User: The target is a META domain-containing protein from Dyadobacter.

Target sequence: MLTLALANLSCRQEASLQRDLELTGSWKLESIVEDNVQMPATNNQLVTSMVFKDKGELEARTASNFISGYYETGQQNTMQIAGGGTQRTETAWGERFINALPAIDHYELKPDRLILYYQNTNQLIFSRMIQ

Starting nanobody, numbered sequentially along the chain: QVQLVETGGGLVQTGGSLRLSCKASGRTSRIWAMGWFRQAPGKERDFVAKINWRDGSTTYADSVKGRFTISRDNASNMVYLLMNNLKPEDTAVYYCAAIRWSMGDSTGAEDYDYWGQGTQVTVSS

Modelled complex:
């Protein structure tokens, strides 16, 4: 009984750590879907990125601005973001990204793809950045 | 989703002191910074002070520097405004406010997402 309980707890701890590691890391923005219009990133727009850190910290950037903040995740892949950043002039692409962040409410996560949902069906679609 | 409740207002004589308190409840994980604004009759809400939740940095309006101190207790979700050397021109309704998301300095009322109901401070001559 005790041995089985310890094994079960160890497996649960490993699964939880794996989920945290899958979200944490660096993600580049590949496209934005807004009002059912998909807008893929051009080469200059691929610098737009997010970093999800341990303990709920996050960073994000556009070509013009740097954002810091924190995130919380919950059941059914809910997500909430709070934060702020620099106020330099943005392109339309960067403005859409920054305005989406406070409106994010849930996510989908696969090994190399992250989708953040905002304002119903609008999407920020990321790929994982590999060093 | 965040509720803010102010306490500590009242009537005080010129030169006196008051301490305002603001309790945040609800989804307080969504708070990036908290602050105080005040509104005298016939005027717009004016910035008083702000404190950032993460690093504790503070910003004060020039009219209150050296007299007012903003502080926080993150464990209890409380923000305080200690007001010393009060003057009749400090008479106003004081509002606690909180911001979830802000690009820039966050000294304008339009940057704040959540507001309390206000507490009256009256400074008599």
């Amino acid at each position: 009984m005790l041995t089985l309980a310890l094994a079960n707890l160890s497996c649960r701890q490993e699964a939880s750590l794996q989920r945290d590691l899958e979200l944490t890391g660096s993600w580049k923005l590949e496209s934005i879907v807004e009002d059912n219009v998909q807008m893929p990133a051009t080469n200059n727009q691929l610098v737009t990125s997010m970093v999800f850190k341990d303990k709920g910290e996050l960073e994000a950037r556009t070509a013009s601005n740097f954002i810091s903040g924190y995130y919380e995740t919950g059941q059914q892949n809910t997500m909430q973001i709070a934060g702020g950043g620099t106020q330099r002039t943005e392109t339309a692409w960067g403005e859409r990204f920054i305005n989406a962040l406070p409106a994010i409410d849930h996510y989908e996560l696969k090994p190399d793809r992250l989708i953040l949902y905002y304002q119903n069906t609008n999407q920020l679609i990321f790929s994982r950045m590999i060093q | 989703q965040v509720q803010l409740v102010e306490t500590g207002g009242g009537l005080v004589q010129t030169g006196g002191s008051l301490r305002l308190s603001c309790k945040a409840s609800g989804r307080t994980s969504r708070i990036w910074a908290m602050g105080w604004f005040r509104q005298a009759p016939g005027k717009e809400r004016d910035f008083v002070a702000k404190i950032n939740w993460r690093d504790g940095s503070t910003t004060y309006a020039d009219s209150v520097k050296g007299r007012f101190t903003i502080s926080r207790d993150n464990a209890s979700n409380m923000v305080y405004l200690l007001m010393n050397n009060l003057k009749p021109e400090d008479t106003a309704v004081y509002y606690c406010a909180a911001i979830r998301w802000s690009m820039g300095d966050s000294t304008g009322a339009e940057d704040y997402d959540y507001w309390g109901q206000g507490t009256q401070v009256t400074v008599s001559s």

All structures and outcomes here are computed predictions, so real binding may differ.

What do the binder mutations W32->F and M103->F do?

Model: Together they are expected to reduce affinity. In CDR1, the smaller F32 ring keeps target Y70, G83 and G84 but loses S68 and G69. In CDR3, F103 retains methionine's packing partners without its backbone hydrogen bond to target Q87. Either mutation could be responsible.

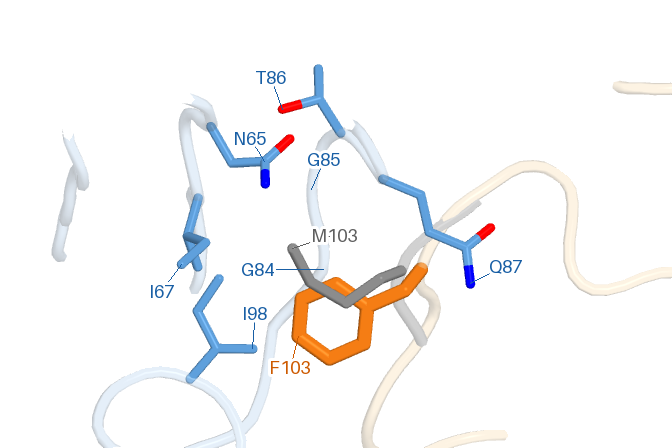
M103->F near target I67, Q87 and I98, with the old side chain gray, the new one orange and target residues blue. Here and below, any dashes link polar atoms that lie close in one sampled model; the text counts only contacts that most of the models share.

User: What about R30->M with W101->T?

Model: This variant is a predicted loss. Binder M30 trades a hydrogen bond to target Q80 for broader packing. Binder W101 covers target I67, I81, A82, G83, L101 and P102, whereas threonine reaches only P102. Uncovering that largely hydrophobic patch is the likelier cost.

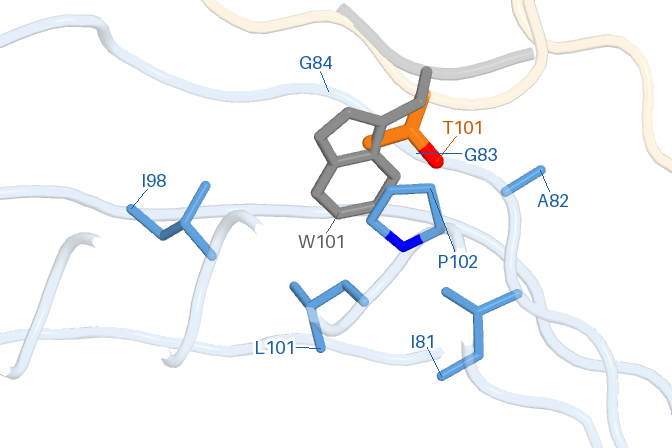
W101->T beside target I81, L101 and P102.

User: And R27->H with M103->Y?

Model: The pair is expected to hurt. Binder R27 has no steady contact beforehand, while M103 rests against target I67, G84, G85 and I98. The variant cannot be placed reliably, so its contacts offer no explanation.

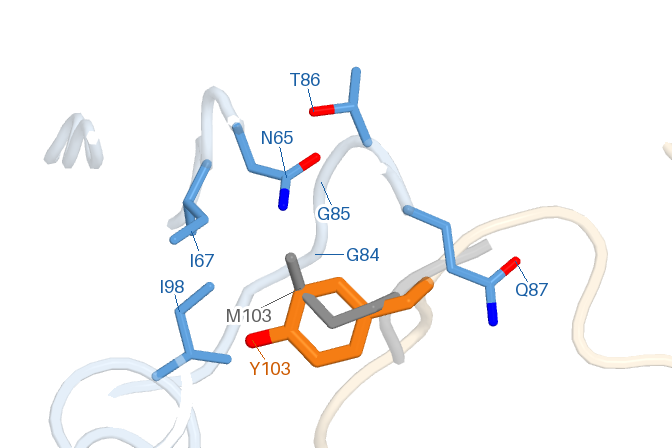
M103->Y with target I67, G85 and I98.

User: How do I31->R and G104->D fare?

Model: They bring a large predicted loss. Binder I31 has no consistent partner, but the G104 backbone hydrogen-bonds to that of target G85. Aspartate might disrupt this close approach, although the variant's binding position is too uncertain to tell.

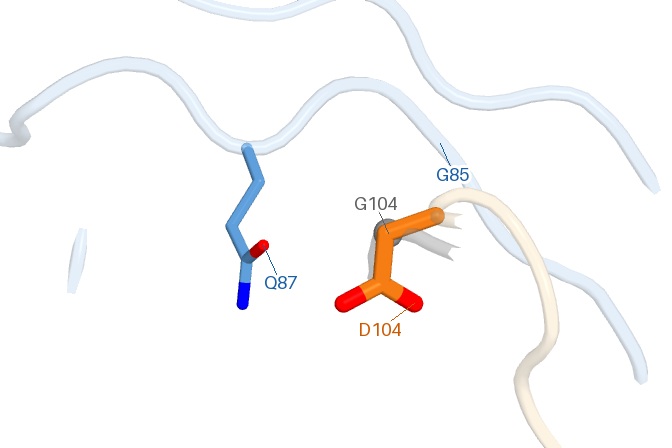
G104->D near target G85 and Q87, with the variant overlaid on the earlier design's pose.

User: What happens with R100->F and W101->F?

Model: This variant is expected to enhance affinity and becomes the incumbent. Binder F101 keeps target I67, G83, L101 and P102 and adds I98, so a phenyl ring may suit this nonpolar patch better. Binder F100 keeps the backbone bond to target G83 but loses arginine's hydrogen bonds to I81 and P102. Neither mutation can be credited alone.

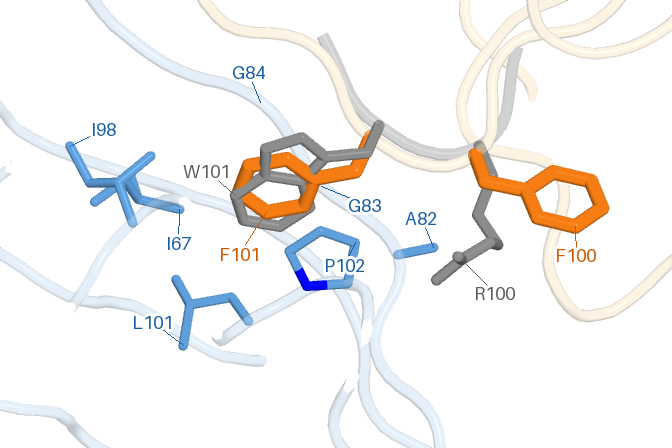
R100->F and W101->F among target I67, G83, I98 and P102.

User: From there, what about F100->S and G104->A?

Model: They come out behind in the prediction. Binder S100 preserves the backbone bond to target G83, but A104 loses glycine's bond to target G85 and leans on Q87. That suggests position 104 as the cause, even though binder S102 regains a bond to target G85.

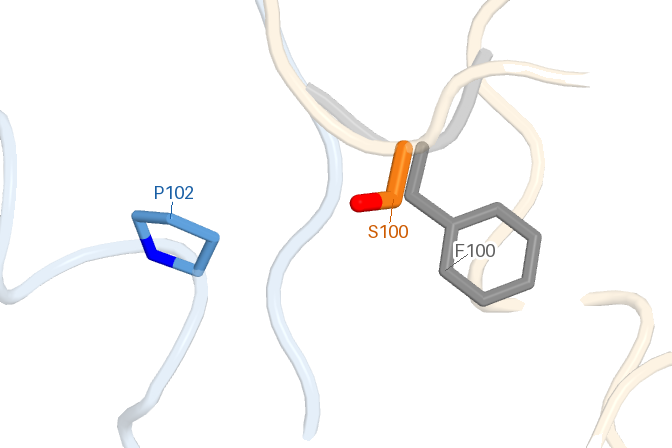
F100->S beside target P102.

User: And G104->N alone?

Model: It is expected to reduce affinity. Asparagine also exchanges the backbone bond to target G85 for contact with Q87. Glycine probably permits a backbone shape or close fit that a side chain hinders.

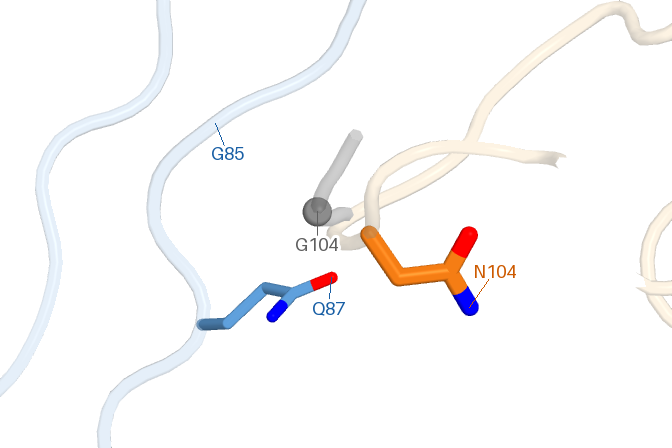
G104->N near target G85 and Q87.

User: What do R30->W and W32->H do?

Model: Predicted affinity falls sharply. Binder W30 still meets target Q80 but loses the hydrogen bond. Binder W32 lies across target S68, G69, Y70, A82, G83 and G84, while histidine keeps only G83. These glycine-rich strands likely offer a flat surface that suits a broad ring, though both mutations may contribute.

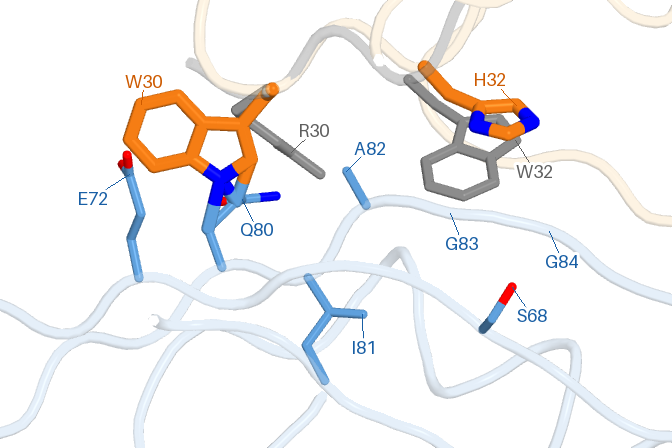
R30->W and W32->H with target S68, Q80 and G83.

User: How about R27->E with M103->Y?

Model: This variant comes out far behind in the prediction. Binder position 27 only grazes target Q80 either way. Binder Y103 gains target Q87 but loses N65, I67 and G84, and neighbouring binder F101 also loses target I67. A rigid ring may fit less well than flexible methionine, though the charge reversal could matter too.

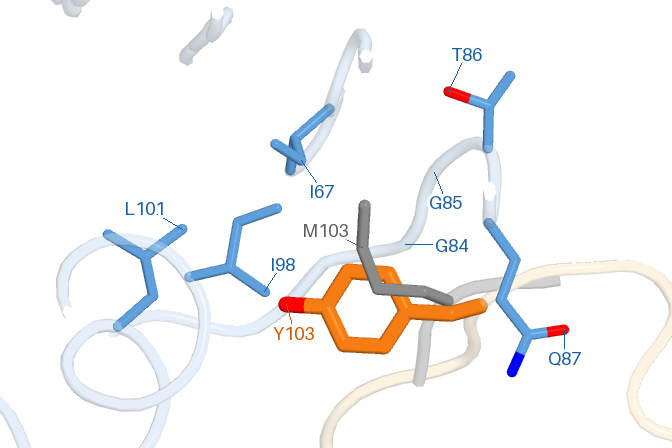
M103->Y among target I67, G84, Q87 and I98.

User: And I31->Q with S102->A?

Model: Predicted affinity is essentially unchanged, so the incumbent stays. Binder position 31 remains peripheral, and A102 keeps the backbone bond to target G83, which needs no serine hydroxyl. Binder S29 and R30 lose their hydrogen bonds to target E72 and Q80 without an evident net cost.

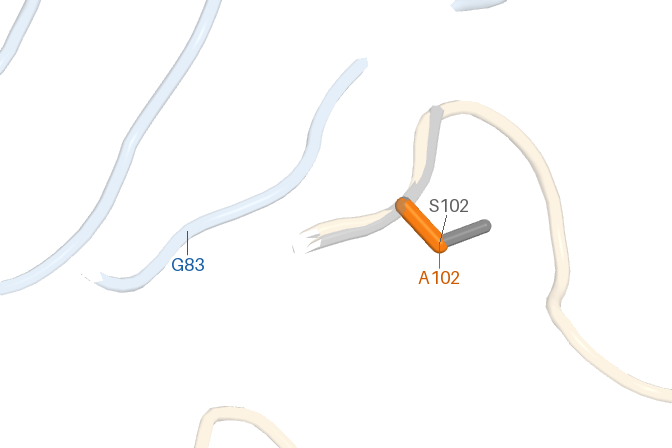
S102->A beside target G83.

User: What does R30->M do by itself?

Model: It gives a predicted gain and joins the incumbent. Arginine engages only target Q80, whereas methionine gives up that hydrogen bond and lies along Y70, E72, Q80, I81 and A82. The binder's I31 backbone also gains a bond to target Y70. The broader fit seems to outweigh the lost bond, which further implicates W101->T in the earlier pairing.

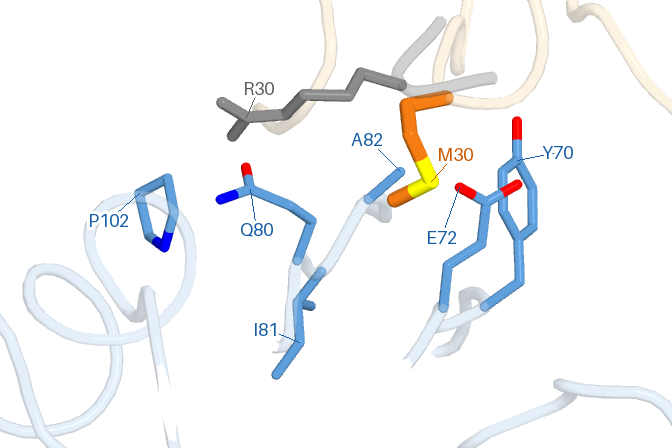
R30->M with target Y70, E72, Q80, I81 and A82.

User: What about R54->H and F100->Q?

Model: They are expected to help, and both are carried forward. In CDR2, binder H54 contacts target Y70 as arginine does. Binder Q100 adds contact with target A82 and hydrogen bonds to the backbones of I81 and P102, restoring what the starting arginine provides. Its amide plausibly explains the gain, though H54 may share in it.

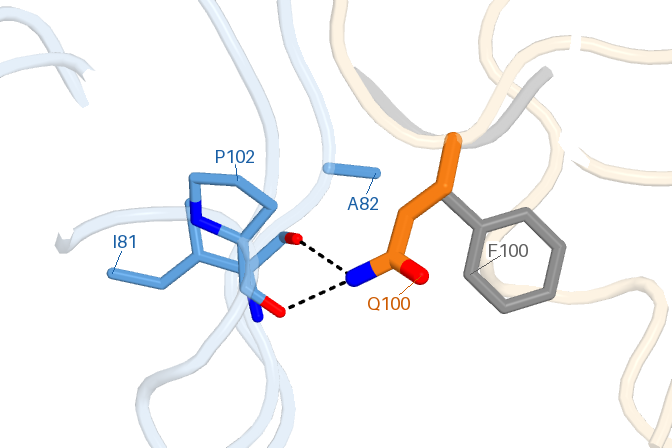
F100->Q near target I81, A82 and P102.

User: How do F101->Y and G104->S compare?

Model: The result is a predicted loss. Binder Y101 hydrogen-bonds to the target's I98 backbone but loses I67, I81 and A82, while binder S104 forfeits the bond to target G85. Both changes could be costly.

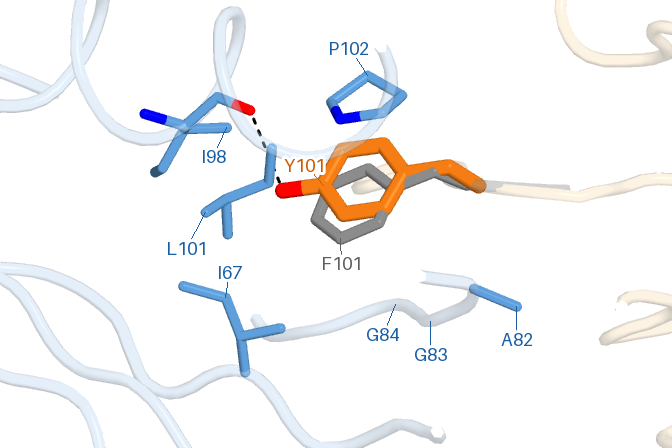
F101->Y among target I67, A82, I98 and L101.

User: And R27->I with Q100->N?

Model: Affinity is expected to drop. In the incumbent, binder R27 forms a salt bridge with target E72 and a hydrogen bond to Q80, which isoleucine's side chain cannot replace. Binder N100, one carbon shorter than glutamine, loses the bonds to target I81 and P102, probably for lack of reach.

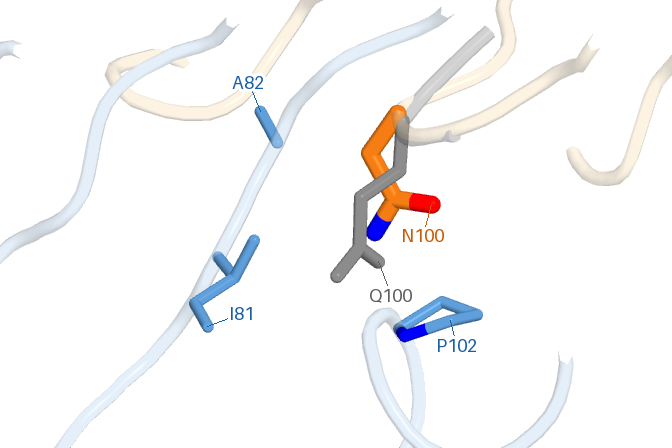
Q100->N beside target I81, A82 and P102.

User: What happens with S29->A and F101->Y?

Model: This variant trails the incumbent in the prediction. Binder A29 lacks the hydroxyl that bonds to target E72. Binder Y101 again trades target I67, I81 and A82 for a bond to I98, suggesting that its hydroxyl shifts the ring off part of the patch. The two effects cannot be separated.

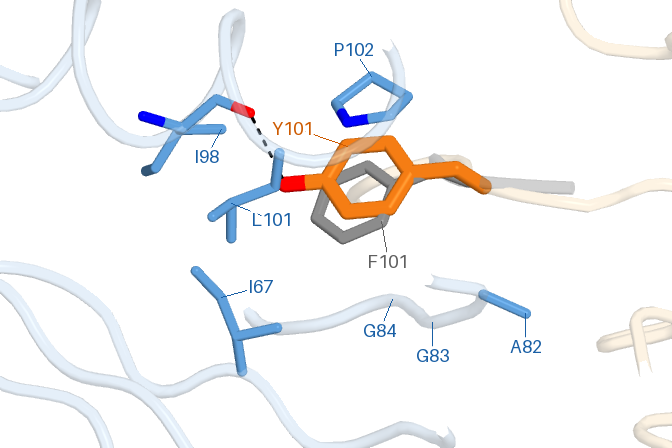
F101->Y with target I67, A82, I98 and P102.

User: What about G104->I?

Model: It is expected to hurt. The branched side chain meets target Q87, but the backbone bond to G85 disappears, consistent with a need for glycine here.

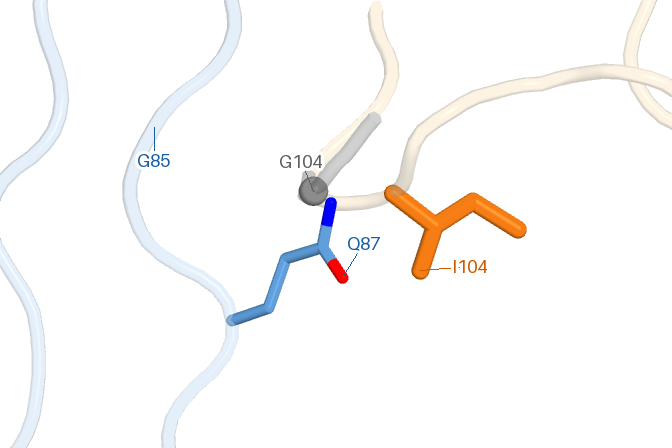
G104->I near target G85 and Q87.

User: Which design is best overall?

Model: The incumbent carrying R30->M, R54->H, R100->Q and W101->F comes out far ahead of the start in the prediction, with a confidently modelled interface.

Its sequence: QVQLVETGGGLVQTGGSLRLSCKASGRTSMIWAMGWFRQAPGKERDFVAKINWHDGSTTYADSVKGRFTISRDNASNMVYLLMNNLKPEDTAVYYCAAIQFSMGDSTGAEDYDYWGQGTQVTVSS

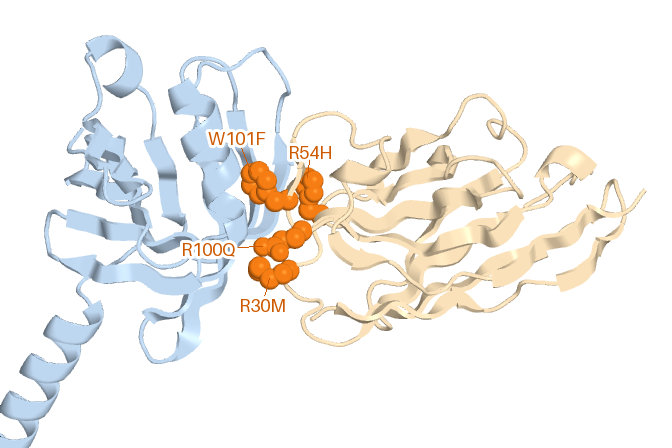
The final complex, with the target pale blue, the binder pale orange and side chains that differ from the start as orange spheres.

User: What does this target want from a binder?

Model: The predictions favor a CDR3 that pairs its backbone with target G83 and G85. At binder position 100, they favor a polar side chain long enough to reach the backbones of target I81 and P102. Phenylalanine at binder 101 and methionine at 103 suit the hydrophobic surface around target I67 and I98, while binder 102 appears to accept serine or alanine.

In CDR1, they favor methionine at 30 against target Q80 to A82, tryptophan at 32 across the glycine-rich strands, and R27 and S29 as polar partners for target E72. Binder H54 adds CDR2 contact with target Y70.

They argue against smaller rings at binder 32, threonine or tyrosine at 101, aromatics at 103 and replacing glycine at 104. Only the preferences for M30 and G104 rest on single mutations; the others are inferred from paired ones.